# Nanobody mutations at an interface with prefoldin subunit 6

The target was fungal prefoldin subunit 6, part of a chaperone complex. Its binding site combined two strands with neighboring helices and loops.

Target sequence: MHFPLKLYMSSLSTVEAKLEAESKAFQVIQKELSQVIETRQRLESQQQENELVNKEFEHLDDESSIYKLIGPVLVKQERGEAVTNVKNRLNLITSEIERVEKQLTELTKKSELKKQEIAKLQMEYQQFLAAKK

Starting nanobody sequence: EVQLVESGGGVVQPGRSLRLSCAASGFTFSDYTMHWVRQAPGKGLEWIGNIFPDGSTDYNPSLKSLVTISRDDSTNTLYLQMNSLRAEDTAIYYCARIKGGINPLGIFIITYWGKGTLVTVSS

Computed backbone of the complex, before any changes:
Amino acid sequence: MHFPLKLYMSSLSTVEAKLEAESKAFQVIQKELSQVIETRQRLESQQQENELVNKEFEHLDDESSIYKLIGPVLVKQERGEAVTNVKNRLNLITSEIERVEKQLTELTKKSELKKQEIAKLQMEYQQFLAAKK
Amino acid sequence: EVQLVESGGGVVQPGRSLRLSCAASGFTFSDYTMHWVRQAPGKGLEWIGNIFPDGSTDYNPSLKSLVTISRDDSTNTLYLQMNSLRAEDTAIYYCARIKGGINPLGIFIITYWGKGTLVTVSS
Repeated sequence: MHFPLKLYMSSLSTVEAKLEAESKAFQVIQKELSQVIETRQRLESQQQENELVNKEFEHLDDESSIYKLIGPVLVKQERGEAVTNVKNRLNLITSEIERVEKQLTELTKKSELKKQEIAKLQMEYQQFLAAKK
Repeated sequence: EVQLVESGGGVVQPGRSLRLSCAASGFTFSDYTMHWVRQAPGKGLEWIGNIFPDGSTDYNPSLKSLVTISRDDSTNTLYLQMNSLRAEDTAIYYCARIKGGINPLGIFIITYWGKGTLVTVSS
């Protein structure tokens, strides 16, 4: 078998150390990805709940009352203030979803680059083992 | 027409248990989140908890160990089980169909209330 571009000599223990380090780094990225995905799902659920409340505000009648839970107590709310508060919270949630989407994109790129590096090190390890024979 | 009718209230001794019922009509009960709320004499409205269409529940943290909310969609009935009753549990208990769920905003839109059932905890 011919290996025309072997530019660097590494000991088996050096390749194993690099592979272990890169594998640990990949695991950290996967954990971060999982956390960001969970955060996005929670934010999307919150967005949907608040959008439903906004939709219900369109259909309020004179007999309907808006309450806010403060600790264990339901406190009646002024309608204009309640509508504004829900709108402001939706704006905040939308902004946070945008931030989380950017995080997800960056972590996905990091994950792909790390996978490529691990694949390279795995090939080097196998070539080194084959040469040892 | 939407109707909510509570029953099961009365005078009960401290330490005893009581189960309240809320009969619902005029809407598809199985599709809605239902709530229990109470008002003690001279006090504001206190949220007890809710039950979602899938049967999951949320509770007022201070009452969580003392109450259980359940539903029977086949009879359109909402239940509140209360245990280890105390004098401070004396209140009018209401069931409510609330638009919107409990969310991080803590905002409820109450359109339909029951008439309430009085629970008096006294020796």

In the starting design, the binder's third complementarity-determining loop (CDR3) formed backbone hydrogen bonds with target S65, Y67 and L69, and reached helical target residues N50, E56, F57 and R89. Binder framework residues V37, L45, W47 and W113 together covered target Y67, L69 and L74. Numbering is sequential along each chain rather than following an antibody scheme.

All structures and binding effects described here were computed, not measured. Each trial was compared with its parent, the best design up to that point.

## Trial 1: G to M at position 100

Binder G100 had no stable target contact, and replacing it with methionine left the ranking about the same. M100 lay against target V53 and E56, while binder I109 lost contact with E56, possibly offsetting the gain.

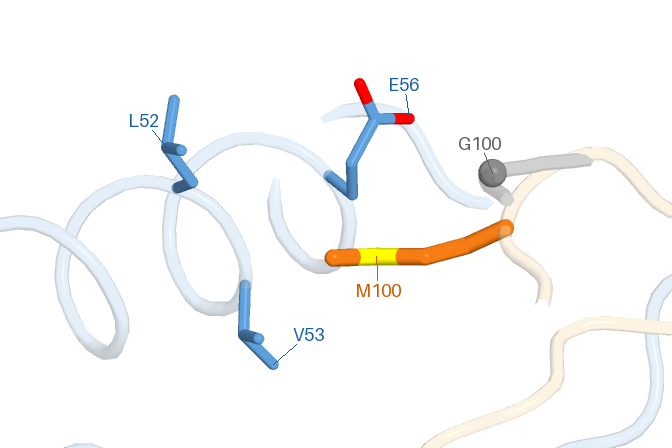
G to M at position 100 near target L52, V53 and E56, with the old binder overlaid on the new pose (old side chain gray, new orange, target blue). Each close-up shows one of several predicted models, with close polar atoms joined by dashes; a bond that most other predictions lack is treated as absent in the text.

## Trial 2: F to I at position 108, T to S at position 111

Binder F108 touched target L69 and L74 and paired with the Y67 backbone, while binder T111 hydrogen-bonded to target S64. The variant ranked level with the parent. I108 lost target L74, but both hydrogen bonds survived, which may explain the tolerance.

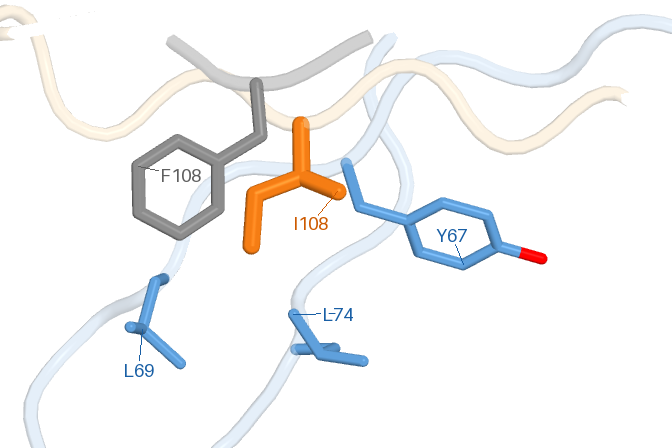
F to I at position 108 beside target Y67, L69 and L74.

## Trial 3: G to S at position 100, I to N at position 109

Binder G100 lacked a consistent partner, whereas I109 rested against target E56 and F57. The calculation disfavored these mutations and produced no reliable pose. Polar asparagine may suit the target's F57 ring poorly, although neither mutation was tested alone.

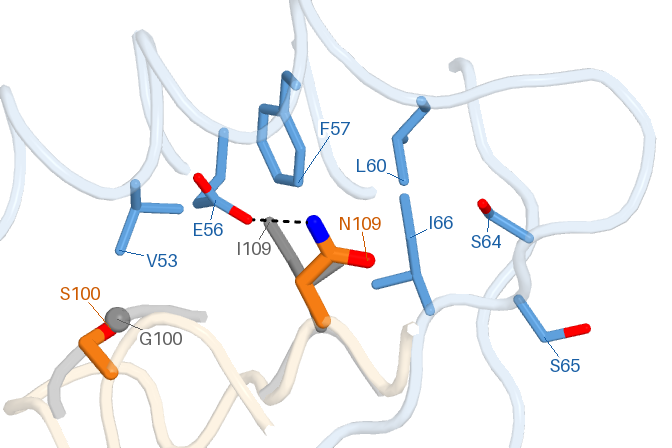
G to S at position 100 and I to N at position 109, with target V53, E56 and F57.

## Trial 4: K to A at position 99

Binder K99 formed a salt bridge with target E56. With alanine there, the rank was essentially unchanged. A99 still touched E56, suggesting that the charge pair was dispensable.

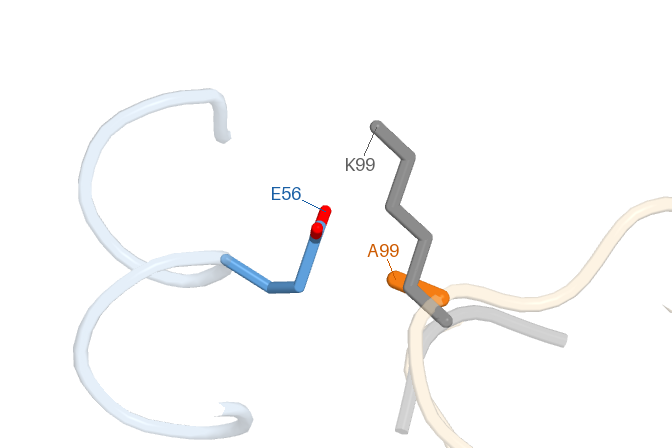
K to A at position 99 beside target E56.

## Trial 5: I to V at positions 109 and 110

Binder I109 contacted target E56 and F57, and binder I110 met target Y67 and the S65 backbone. Shortening both was neither favored nor disfavored. V109 touched target F57 and L60, and V110 kept its partners, so smaller hydrophobic groups appeared sufficient.

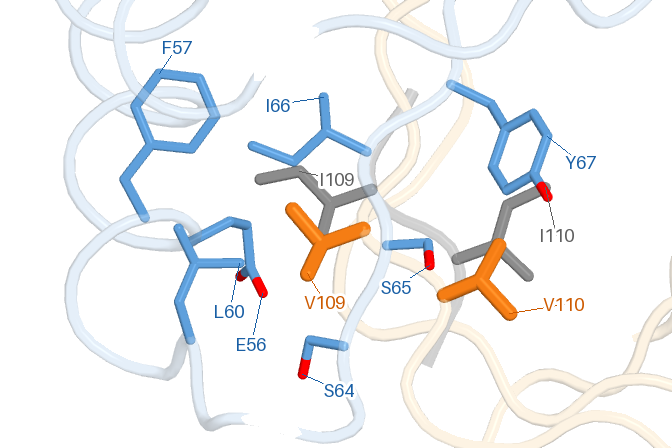
I to V at positions 109 and 110, with target F57, L60, S65 and Y67.

## Trial 6: K to T at position 99, T to N at position 111

Binder K99 and T111 made polar contacts with target E56 and S64, respectively. Their replacement had little effect on rank. T99 touched target E56 and N111 hydrogen-bonded to it, consistent with an adaptable polar edge.

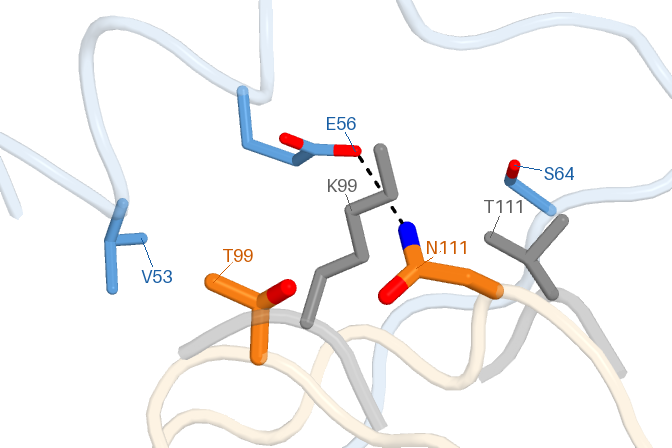
K to T at position 99 and T to N at position 111, with target E56 and S64.

## Trial 7: P to Y at position 104

Binder P104 only grazed target E49. The tyrosine variant ranked alongside the parent. Y104 made fuller contact with E49, but laying a ring against this charged residue apparently added little.

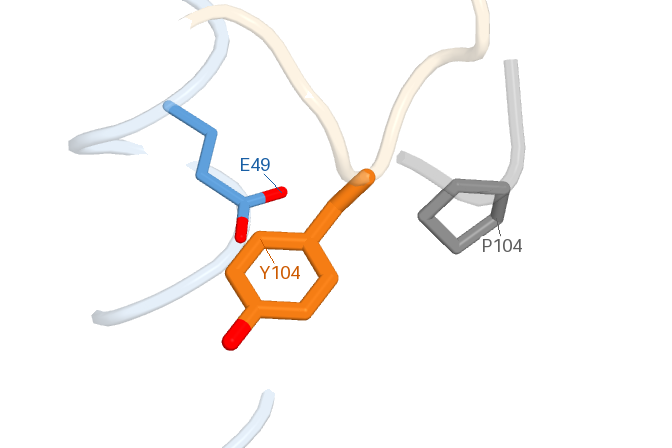
P to Y at position 104 beside target E49, with the old binder overlaid on the new pose.

## Trial 8: L to G at position 105, I to Y at position 107

Binder L105 contacted target N50 and R89, while binder I107 sat loosely among target V53, F57, I66, Y67, K68 and V86. The calculation showed no clear preference for variant or parent. Y107 settled against target I66, K68, Q77, A82 and V86, but G105 made only glancing contacts. A gain and a loss may have cancelled.

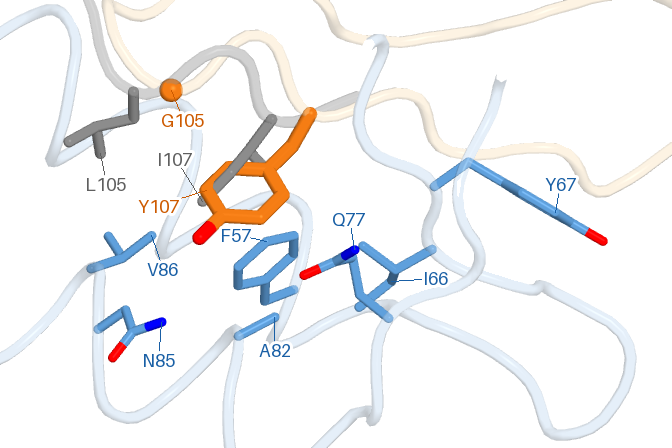
L to G at position 105 and I to Y at position 107, with target I66, Q77, A82 and V86.

## Trial 9: I to Y at position 107, F to L at position 108

Binder I107 lay loosely between the target's helices and strand, and binder F108 covered target L69 and L74. This variant ranked far higher and became the parent.

Y107 fitted against target F57, I66, K68 and Q77, while L108 retained target L74 and the backbone bond to Y67. Binder N103 gained contact with target V53 and a hydrogen bond to E56, as binder K99 lost its salt bridge. The larger tyrosine probably filled space that isoleucine had left open, this time with binder L105 intact. Neither mutation was isolated, so the gain belonged to the pair.

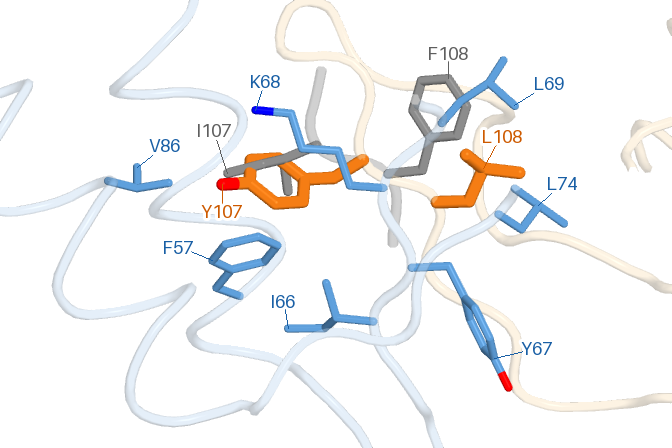
I to Y at position 107 and F to L at position 108, with target F57, I66, K68 and L74.

## Trial 10: P to V at position 104, L to N at position 105

In the new parent, binder P104 touched target E49 and L52, and binder L105 touched target N50 and V53. The double mutant ranked lower. V104 kept only E49, and N105 hydrogen-bonded to target N50 and R89. These bonds perhaps failed to repay the loss of hydrophobic contact and of binder N103's bond to target E56.

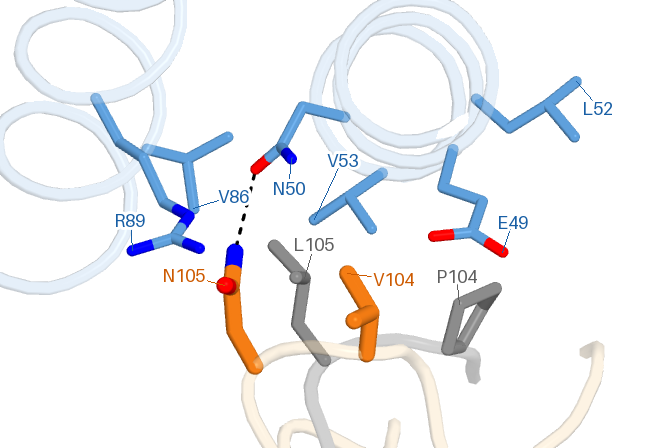
P to V at position 104 and L to N at position 105, with target E49, N50, L52 and V53.

## Trial 11: T to D at position 111

Binder T111 touched target E63 and hydrogen-bonded to S64. Aspartate ranked about equally. D111 still touched S64 without that bond, and binder K99 gained a salt bridge to target D61, again suggesting interchangeable polar contacts.

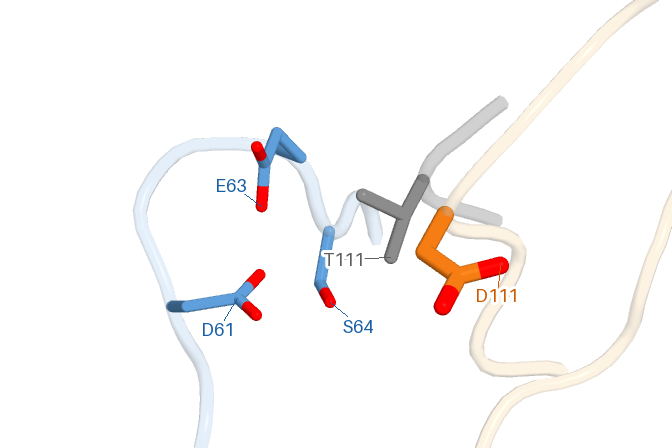
T to D at position 111 near target D61, E63 and S64.

## Trial 12: I to L at position 102, L to N at position 108

Binder I102 brushed target L69, while binder L108 met target L74 and the Y67 backbone. The pair of mutations was strongly disfavored, and no dependable pose emerged. Placing polar asparagine on the hydrophobic strand face seemed the likelier cause, though a role for position 102 could not be excluded.

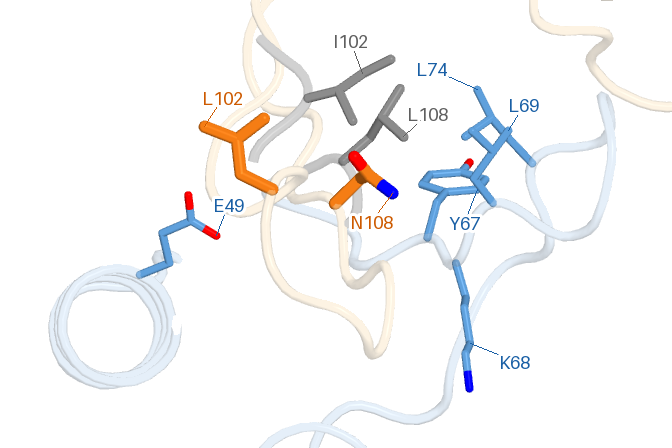
I to L at position 102 and L to N at position 108, with target Y67, L69 and L74.

## Trial 13: G to F at position 106

Binder G106 shared a backbone hydrogen bond with target L69. Phenylalanine ranked lower. F106 kept the bond and added packing against L69, but binder N103 lost its bond to target E56. Glycine may have permitted a loop shape that the bulky residue disturbed.

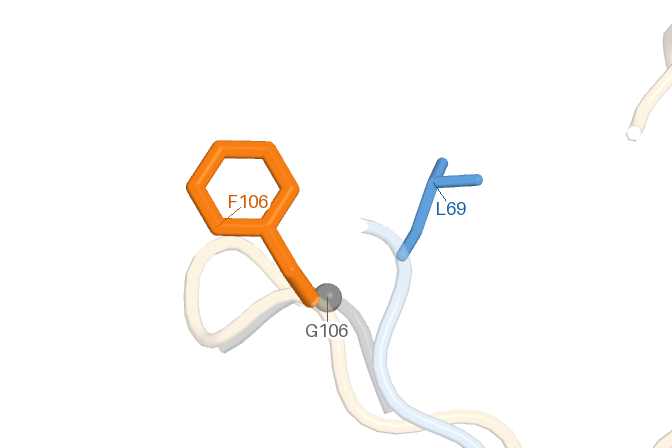
G to F at position 106 beside target L69.

## Trial 14: N to D at position 103, T to R at position 111

Binder N103 touched target V53 and hydrogen-bonded to E56, and binder T111 contacted target E63 and S64. The calculation disfavored the variant, although R111 formed salt bridges with target D61 and E63. D103 kept V53 but lost the E56 bond. Repulsion between the two acidic groups was plausible, but the mutations were not separated.

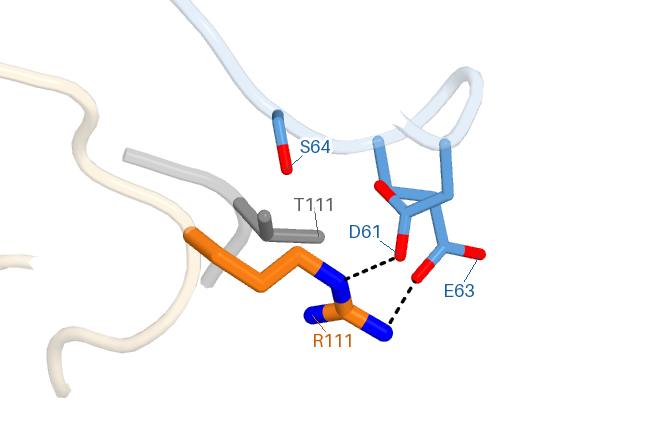
T to R at position 111 near target D61, E63 and S64.

## Trial 15: I to W at position 109

Binder I109 nestled against target E56, F57 and L60. With tryptophan, the design ranked far lower and could not be placed reliably. The large ring probably exceeded a space that had accepted isoleucine and valine.

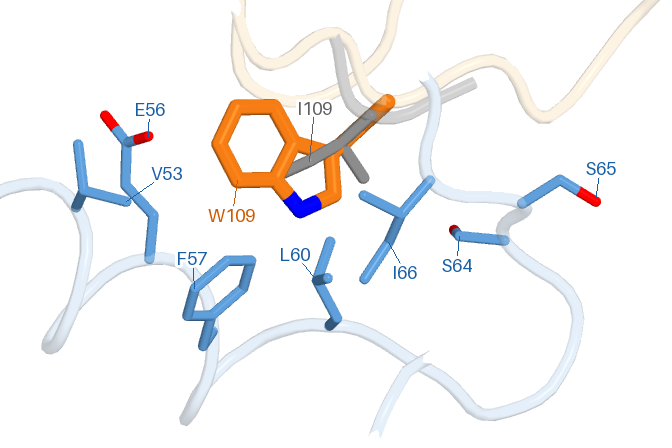
I to W at position 109, with target E56, F57, L60 and I66.

## Trial 16: I to G at position 98

Binder I98 made no persistent target contact. The glycine variant ranked higher and became the parent. G98 also lacked a target partner, so direct contacts did not explain the result.

Elsewhere, binder K99 hydrogen-bonded to the target H59 backbone, binder I102 met target L69, and the binder L105 backbone bonded to target K68. Binder T111 lost its contacts with target E63 and S64. Glycine may have let the loop settle differently.

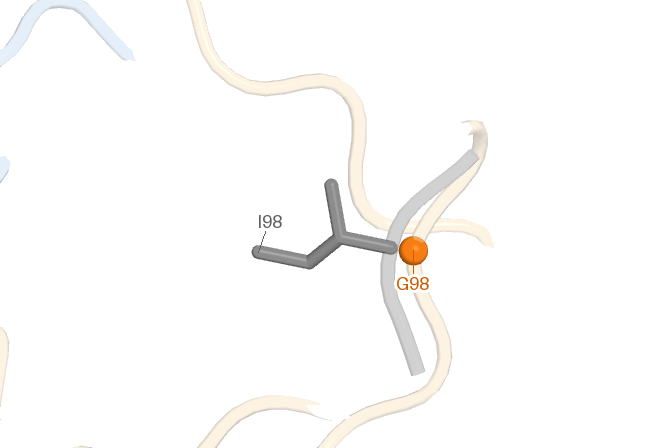
I to G at position 98, with no target residue near enough to draw.

## Trial 17: L to Y at position 105, L to M at position 108

Binder L105 touched target N50, V53 and V86 and bonded to K68, while binder L108 engaged target Y67 and L74. The variant ranked below the parent. M108 preserved its contacts, whereas Y105 kept N50 but exchanged the others for target R89 and a bond to the Q46 backbone. Binder N103 also lost its bond to target E56. Tyrosine may have been too bulky here, though methionine could have contributed.

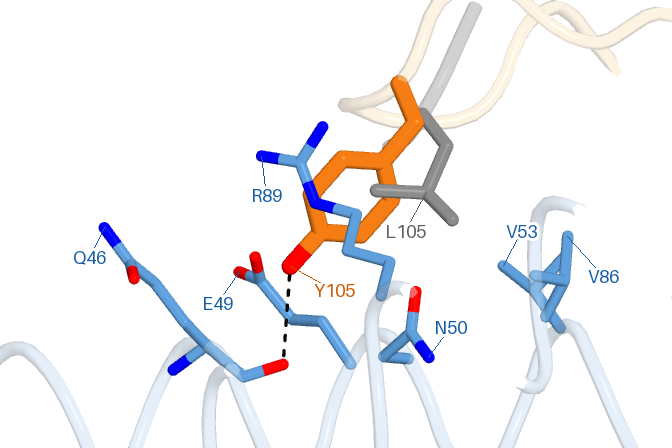
L to Y at position 105, with target Q46, N50, V53 and R89.

## The final design and the target's preferences

The best design carried I to G at position 98, I to Y at position 107 and F to L at position 108. It ranked far higher than the start, and its interface was predicted with moderate confidence.

Final sequence: EVQLVESGGGVVQPGRSLRLSCAASGFTFSDYTMHWVRQAPGKGLEWIGNIFPDGSTDYNPSLKSLVTISRDDSTNTLYLQMNSLRAEDTAIYYCARGKGGINPLGYLIITYWGKGTLVTVSS

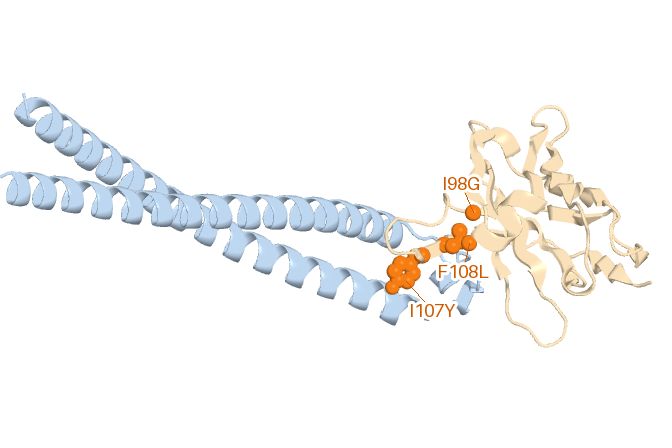
The final complex, with the target pale blue, the binder pale orange and side chains differing from the start as orange spheres.

The predictions favored a binder that paired its backbone at positions 106, 108 and 110 with the target strand, while its framework covered target Y67, L69 and L74. Within CDR3, they favored tyrosine at 107 between the target's helices and strand, together with leucine at 108, and a compact hydrophobic residue at 109. The best design also had proline at 104, leucine at 105, glycines at 98 and 106, and asparagine at 103 bonded to target E56.

Binder positions 99 and 111 tolerated several substitutions, and added salt bridges did not raise the rank. The calculation argued against bulky aromatics at 106 and 109. On the less certain evidence of paired mutations, it also disfavored asparagine at 105, 108 or 109, tyrosine at 105, and a negative charge at 103.